# Designing a minibinder for cytidine deaminase

The target is cytidine deaminase from Aurantimonas sp. Leaf443.

Target sequence: MIDDKDRTHLERCVELASDALASGHEPFGSVLVSKDGDVLFEAFNEVGGGDATRHPEFAIARWAAQTLQPDDRAAATVYTSGEHCPMCSAAHAWAGLGRIVYASSSSQLTQWLAELGVAPSPVRPLPINEVAPGVPVDGPVADLAERVRDLHRRKRA

Starting binder sequence: DEELIRLGRKFANDPKPKLASLKLALRIYETAVSDYKKGFNPPYSAKAIKEFKKDVKKFKRRVKAQ

The two are predicted to dock like this:
């Protein structure tokens, strides 16, 4: 169940995605929030410089694994503008991170990119729970997903 | 280093921190300092560690005050 606090964090993720776009990257943004509501880490996509692995969810997983004790990782929530790809889903699970909340799904993104004429990814767009079945997941949020879609349209305009 | 320094400032400058948030901050920064002292190839500079030590002192005082 997505509440008002969750929505506030998702809105921040959309802002970060817009920041990524403005910086020449793909429009993805994510935040890490503690059990008690503290924003611990924010990241956006940085693939525009040539490193296609610089995903915000991956940066979060690496940061959390280096910085937080296991119980603190398990109690934390990751918010993201777009559902984790398989690389990021695996990293999230290996880090022992908790709940994921996303504004837009990988299924939505796959459809949007096909409509925009973008070549298929070399990676299958598996949902989070196909890669990491034990992770609690919520999403998408329709109006926020539409804002994310607009960012992808702008990237290819 | 920069993200963790910024996070430490955020916790340190919060005028009304929850006790649980201060305890989380302590776990984060005490671990960083301990890993550095043990020589675990930590990603942290000596300058960052000095800041983390200051943060630990402040967080301990604020926890005790509650």
């Amino acid at each position: 169940m997505i509440d008002d606090k969750d929505r506030t964090h998702l809105e921040r993720c959309v802002e970060l995605a817009s920041d990524a776009l403005a910086s020449g990257h793909e429009p993805f943004g994510s935040v890490l929030v503690s059990k008690d509501g503290d924003v611990l880490f924010e990241a956006f996509n940085e693939v525009g410089g040539g490193d296609a692995t610089r995903h915000p969810e991956f940066a979060i997983a690496r940061w959390a694994a280096q910085t937080l004790q296991p119980d603190d990782r398990a109690a934390a929530t990751v918010y993201t503008s777009g559902e984790h790809c398989p690389m990021c889903s695996a990293a999230h699970a290996w880090a022992g991170l908790g709940r994921i909340v996303y504004a837009s799904s990988s299924s939505q993104l796959t459809q949007w990119l096909a409509e925009l004429g973008v070549a298929p990814s070399p990676v299958r767009p598996l949902p989070i729970n196909e890669v990491a079945p034990g992770v609690p997941v919520d999403g998408p949020v329709a109006d926020l997903a539409e804002r994310v879609r607009d960012l992808h349209r702008r990237k290819r305009a | 280093d920069e993200e963790l320094i910024r996070l430490g400032r955020k916790f340190a400058n919060d005028p009304k921190p929850k006790l649980a948030s201060l305890k989380l901050a302590l776990r984060i920064y005490e671990t960083a300092v301990s890993d550095y002292k043990k020589g675990f190839n930590p990603p942290y500079s000596a300058k960052a560690i000095k800041e983390f030590k200051k943060d630990v002192k402040k967080f301990k005082r604020r926890v005790k005050a509650q």

All structures and effects on binding described here come from a prediction model, not from laboratory tests.

## The two binder helices

The first variant, p.Leu7Glu, is predicted to be severely damaging. In the starting design, Leu7 of the binder's first helix rests against target Leu40 and Trp63. With glutamate, the model finds no reliable binding arrangement, probably because burying a charge against these nonpolar side chains is costly.

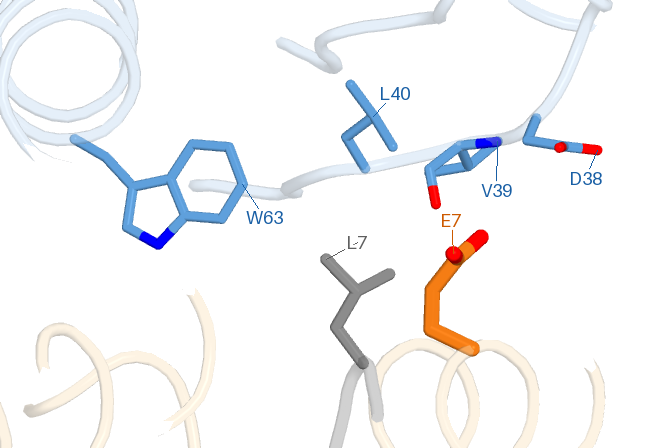
The p.Leu7Glu site, with the old side chain in gray, the new one in orange, and target Asp38, Val39, Leu40 and Trp63 in blue. Throughout, dashed lines are the polar contacts of just the one model drawn; the text counts only contacts that most of the models share.

In the second helix, p.Arg27Lys comes out behind in the prediction. Arg27 forms a salt bridge with target Asp72, while lysine pairs with both Asp71 and Asp72. The contacts alone do not explain the setback, though arginine's broad guanidinium group may fit this site better.

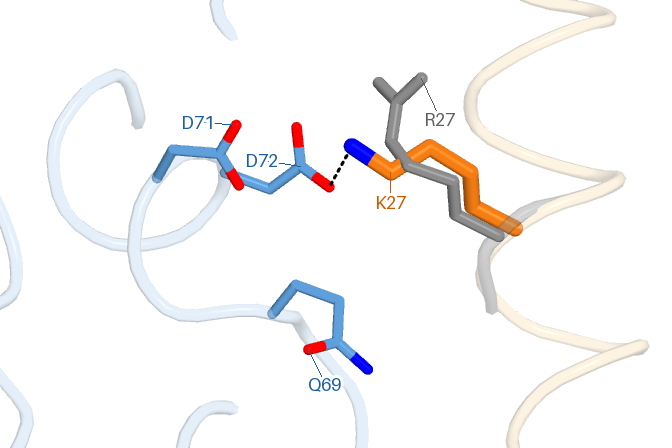
Mutation p.Arg27Lys beside target Gln69, Asp71 and Asp72.

The mutation p.Glu3Arg is predicted to be advantageous and joins the best design so far. Glu3, in the first helix, lies against target Phe41. Arginine keeps that contact and also reaches Trp63, plausibly because its long, cationic side chain suits aromatic rings. Elsewhere, binder Ala20 gains contact with target Asp36, while binder Phe11 loses contact with target Leu40.

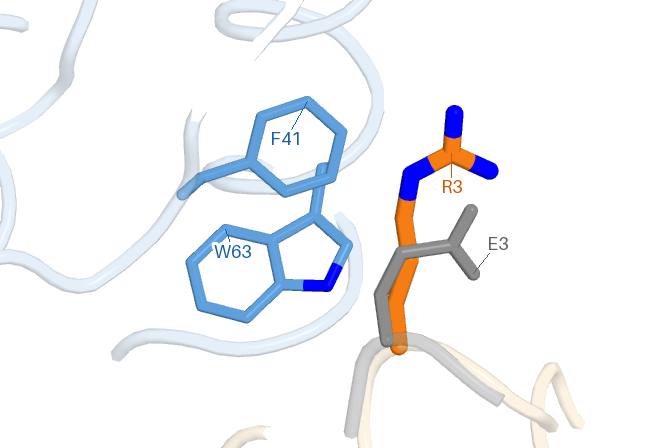
Mutation p.Glu3Arg beside target Phe41 and Trp63.

## The second helix and the binder loops

Together, p.Thr31Lys and p.Phe40Val are predicted to stabilize the complex, and both are carried forward. Thr31 only grazes the target, whereas Lys31 lies along target Gln66 to Gln69 and hydrogen-bonds to the backbone of Ala65 and Gln66. Carbonyls near a helix end are good partners for lysine. Binder position 40, in a loop, makes no lasting contact before or after. Lys31 is thus the likelier contributor, but this variant cannot separate the two.

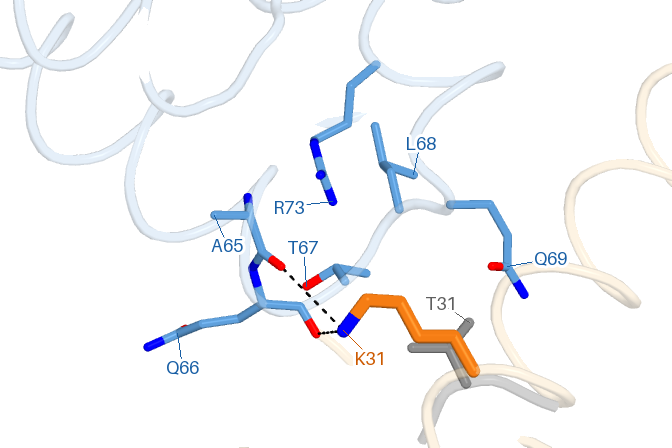
Mutation p.Thr31Lys beside target Ala65, Gln66, Thr67, Leu68, Gln69 and Arg73.

The pair p.Lys18Leu and p.Ala20Ser falls far behind the best design so far in the prediction. Lys18, in the loop between the helices, hydrogen-bonds to the backbone of target Asp36, which leucine's side chain cannot do. Ser20 replaces alanine's packing against Asp36 with a hydrogen bond, but binder Arg3, Lys10 and Arg27 each lose an interaction. Either mutation could be responsible.

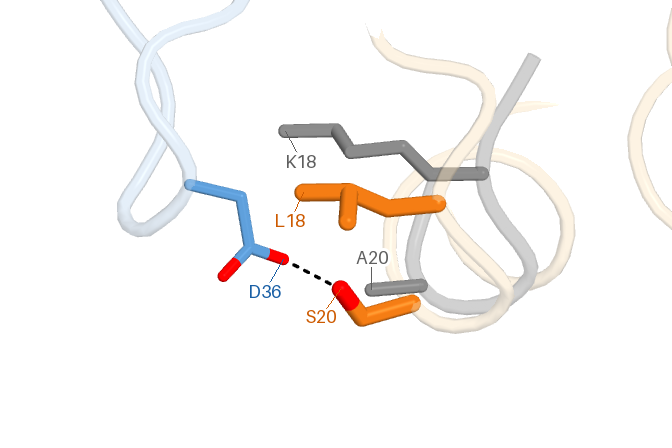
Mutations p.Ala20Ser and p.Lys18Leu beside target Asp36.

In the same loop, p.Lys16Asp is predicted to destabilize the complex greatly, leaving no dependable placement for the binder. Lys16 has no persistent target contact, so lost contacts do not explain this. A changed loop shape or repulsion from the acidic target surface is possible.

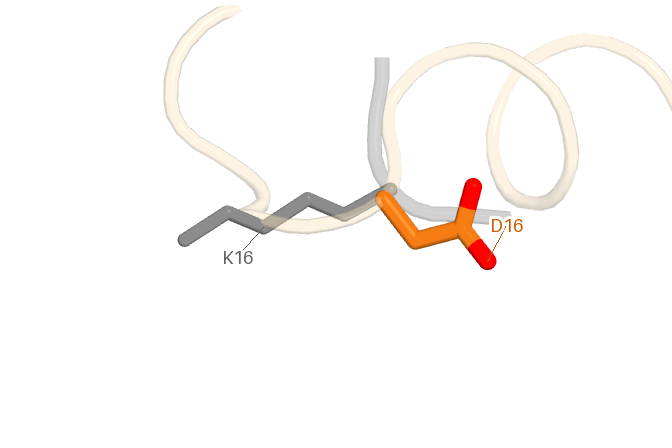
Mutation p.Lys16Asp overlaid on the earlier design's pose, with no target residue near enough to draw.

## Facing the target strands and the Asp38 loop

A variant combining p.Arg3His, p.Phe11Asn, p.Ser21Glu and p.Tyr44His is predicted to be highly damaging. In the best design so far, Arg3 touches target Phe41 and Trp63 and bonds to the Glu42 backbone, and Phe11 skims target Asp38 and Leu40. Ser21 hydrogen-bonds to Asp38, and loop residue Tyr44 to target Trp63 and Thr67. The variant cannot be docked with confidence. Glu21 would face a like charge, one of several possible causes.

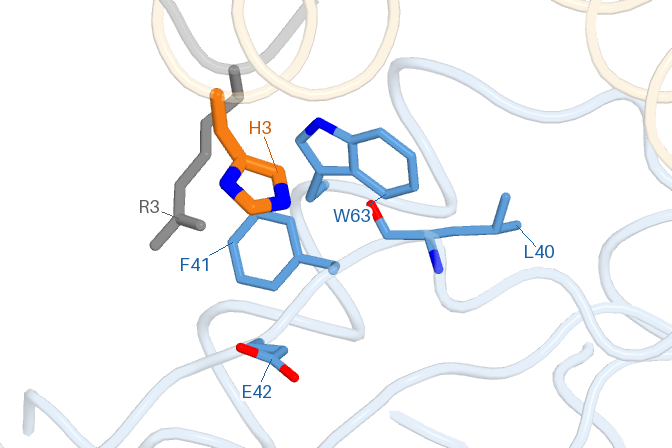
Mutation p.Arg3His overlaid on the earlier pose, with target Leu40, Phe41, Glu42 and Trp63.

The prediction also puts the combination of p.Arg3Val, p.Lys10Phe, p.Phe11Arg and p.Leu24Phe far behind, with no credible complex. Valine lacks Arg3's reach, and ring-bearing residues replace Lys10 against target Val39 and Leu24 against target Leu40 and Asp72. Arg11 also brings a charge near Leu40. Poor fit is plausible, but no single mutation can be blamed.

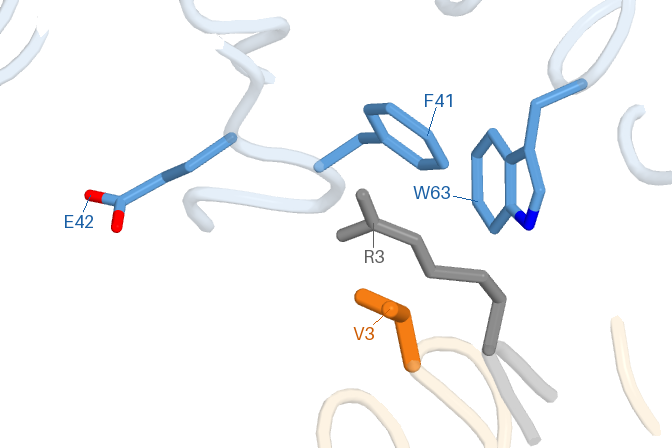
Mutation p.Arg3Val overlaid on the earlier pose, with target Phe41, Glu42 and Trp63.

On its own, p.Ser21Arg is predicted to destabilize the complex markedly. Serine's hydrogen bond to target Asp38 gives way to packing and a salt bridge, which looks attractive. However, Arg3 loses target Trp63 and Lys10 loses target Val39, suggesting that the larger side chain displaces the first helix.

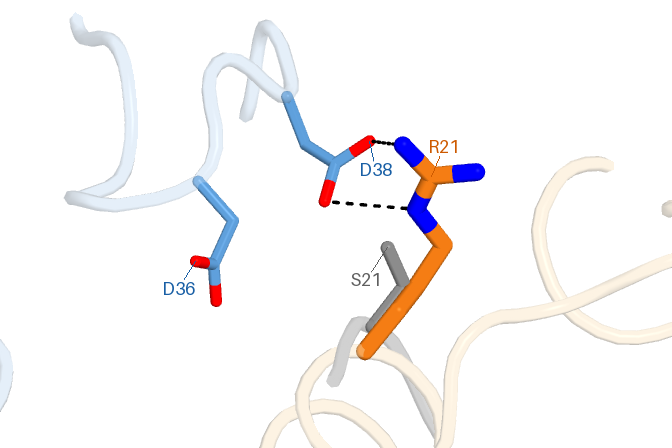
Mutation p.Ser21Arg beside target Asp36 and Asp38.

## Around target Leu68 and Asp36

A large predicted setback follows p.Ile28Tyr. Ile28, in the second helix, makes a hydrophobic contact with target Leu68. Tyrosine leaves the binder's placement uncertain, probably because its long, rigid ring and polar tip do not fit this space.

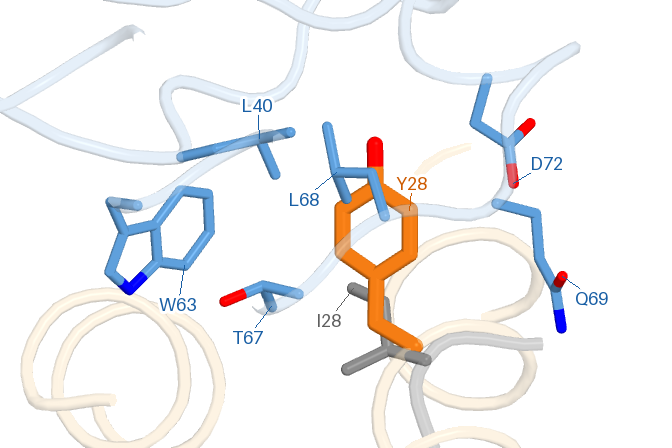
Mutation p.Ile28Tyr overlaid on the earlier pose, with target Leu40, Trp63, Thr67, Leu68, Gln69 and Asp72.

The variant with p.Lys16Asp, p.Ala20Gly, p.Asn41Gly and p.Pro43Asn comes out ahead in the prediction and becomes the best design so far. Binder positions 16 and 41 stay off the target, Gly20 retains little of alanine's contact with target Asp36, and Asn43 gives up proline's contact with target Gln66.

The gains appear elsewhere. Lys10 trades packing on target Val39 for a hydrogen bond to its backbone, Phe11 settles against target Leu40, and Lys18 against target Asp36. Binder Asp14 also leaves the like-charged target Asp38, although Arg3 loses Trp63. The mutations may let the binder seat itself differently. Since p.Lys16Asp alone is predicted to be damaging, its effect evidently depends on the accompanying changes.

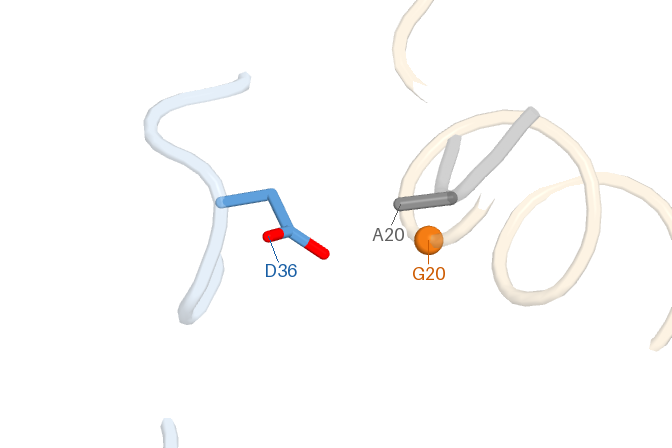
Mutation p.Ala20Gly beside target Asp36.

## Along target Val39 and Asp72

The set p.Arg3Gln, p.Lys10Arg, p.Phe11Leu and p.Lys18Leu is predicted to be strongly damaging, and yields no trustworthy arrangement. It replaces all three residues that bond to the backbone of target Glu42, Val39 and Asp36, as well as the ring against target Asp38 and Leu40. Even similar side chains may miss that geometry, though the individual effects are unknown.

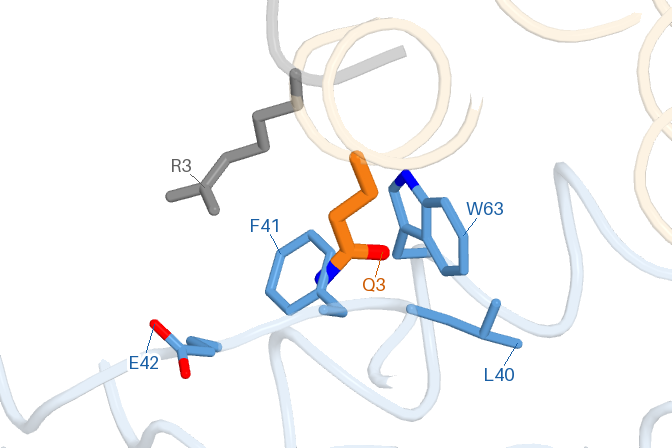
Mutation p.Arg3Gln overlaid on the earlier pose, with target Leu40, Phe41, Glu42 and Trp63.

With p.Lys10Leu and p.Arg27Lys, the design comes out far behind in the prediction. Leu10 loses the hydrogen bond to target Val39 and all regular contact. Lys27 keeps the salt bridge to target Asp72 but lacks arginine's packing against Gln69. Ile28 gains target Thr67, while Lys18 loses packing on Asp36. Both mutations may contribute.

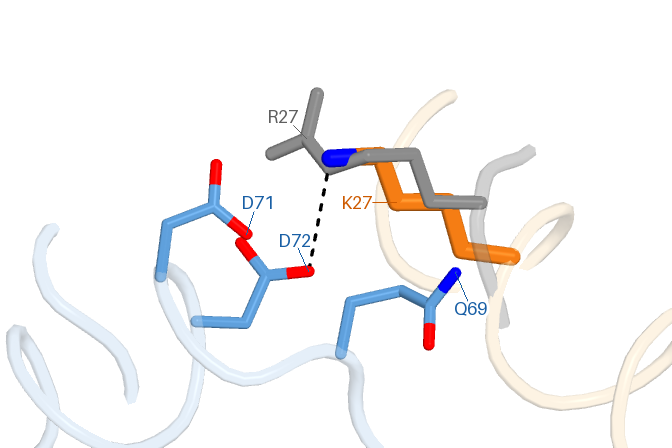
Mutation p.Arg27Lys beside target Gln69, Asp71 and Asp72.

Pairing p.Phe11Tyr with p.Arg27Tyr is predicted to destabilize the complex severely, and the binder finds no clear position. Tyr11 adds a hydroxyl to the ring that meets target Asp38 and Leu40, while Tyr27 removes the charge that pairs with target Asp72. The lost salt bridge is a likely cause, but is not tested separately here.

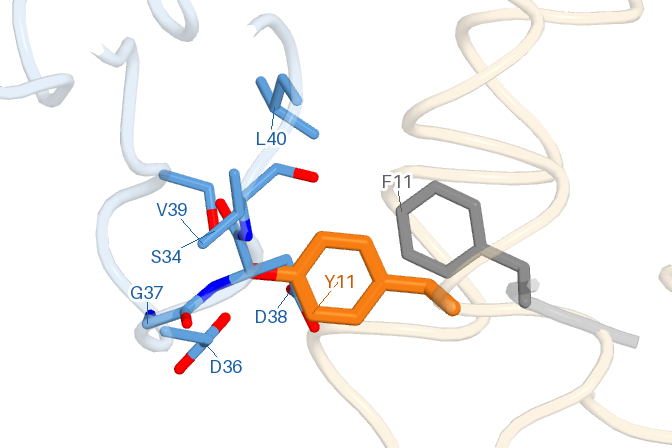
Mutation p.Phe11Tyr overlaid on the earlier pose, with target Ser34, Asp36, Gly37, Asp38, Val39 and Leu40.

The single mutation p.Arg27Phe is predicted to be very damaging, again without a convincing complex. Phenylalanine might cover target Gln69 as arginine does, but it cannot pair with Asp72. Taken with the lysine result, this suggests that both charge and shape matter at position 27.

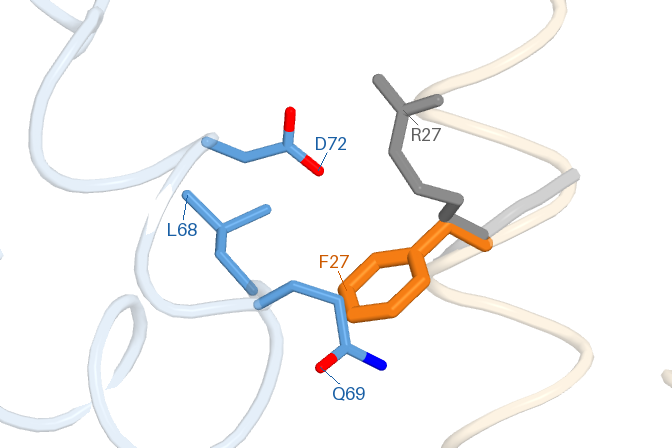
Mutation p.Arg27Phe overlaid on the earlier pose, with target Leu68, Gln69 and Asp72.

The combination of p.Leu7Ile, p.Lys10Leu, p.Lys18Ser and p.Asp35Gln trails far behind in the prediction. Ile7 keeps target Trp63 but loses Leu40. Leu10 and Ser18 only brush target Val39 and Asp36, forfeiting the lysines' backbone bonds, and Arg3 loses its bond to target Glu42. In the second helix, Gln35 turns a faint contact with target Gln66 into a backbone hydrogen bond, and Lys31 gains one to target Leu68 while nearing the like-charged Arg73. These new bonds apparently do not offset the losses.

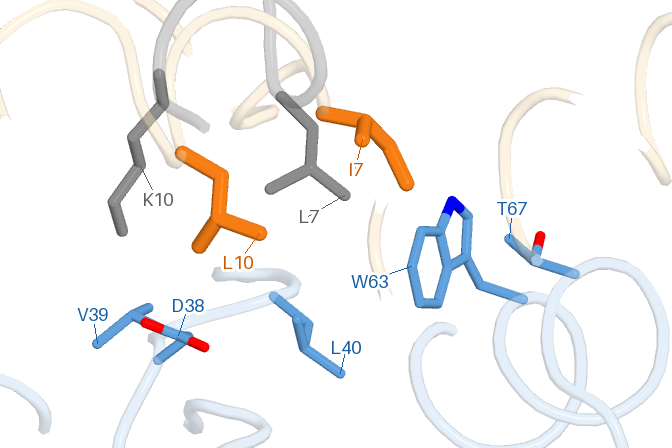
Mutations p.Leu7Ile and p.Lys10Leu beside target Asp38, Val39, Leu40, Trp63 and Thr67.

## The interface as a whole

The best design overall carries p.Glu3Arg, p.Lys16Asp, p.Ala20Gly, p.Thr31Lys, p.Phe40Val, p.Asn41Gly and p.Pro43Asn. It comes out far ahead of the start in the prediction, and its interface is modelled with confidence.

Final binder sequence: DERLIRLGRKFANDPDPKLGSLKLALRIYEKAVSDYKKGVGPNYSAKAIKEFKKDVKKFKRRVKAQ

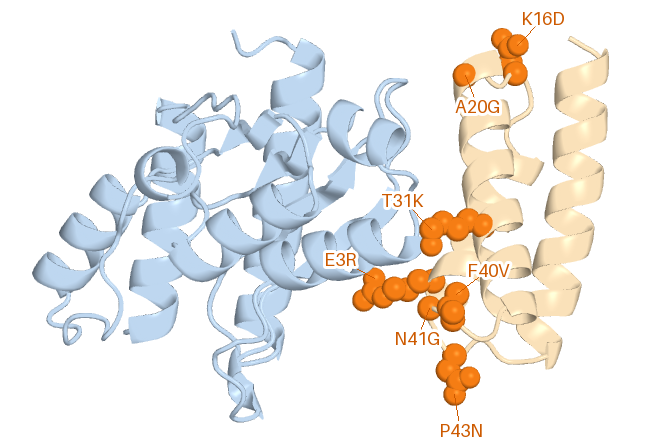
The final complex, with the target in pale blue, the binder in pale orange, and side chains that differ from the start as orange spheres.

The predictions favor a closely fitted hydrophobic center, with binder Leu7, Phe11, Leu24 and Ile28 covering target Leu40, Trp63 and Leu68. Around it, they favor long basic side chains: Arg3 against target Phe41 and the Glu42 backbone, Arg27 paired with target Asp72, and Lys10, Lys18 and Lys31 bonded to the backbone of target Val39, Asp36 and Gln66. The evidence for these lysines, and for Phe11 and Leu24, comes only from variants with several mutations. Opposite target Asp38, the preferred partner is a small hydrogen-bonding residue such as Ser21.

The predictions argue against a negative charge at binder position 7, a bulky residue at 21, tyrosine at 28, and lysine or an aromatic ring at 27. They also caution against adding a salt bridge without checking which contacts are lost elsewhere.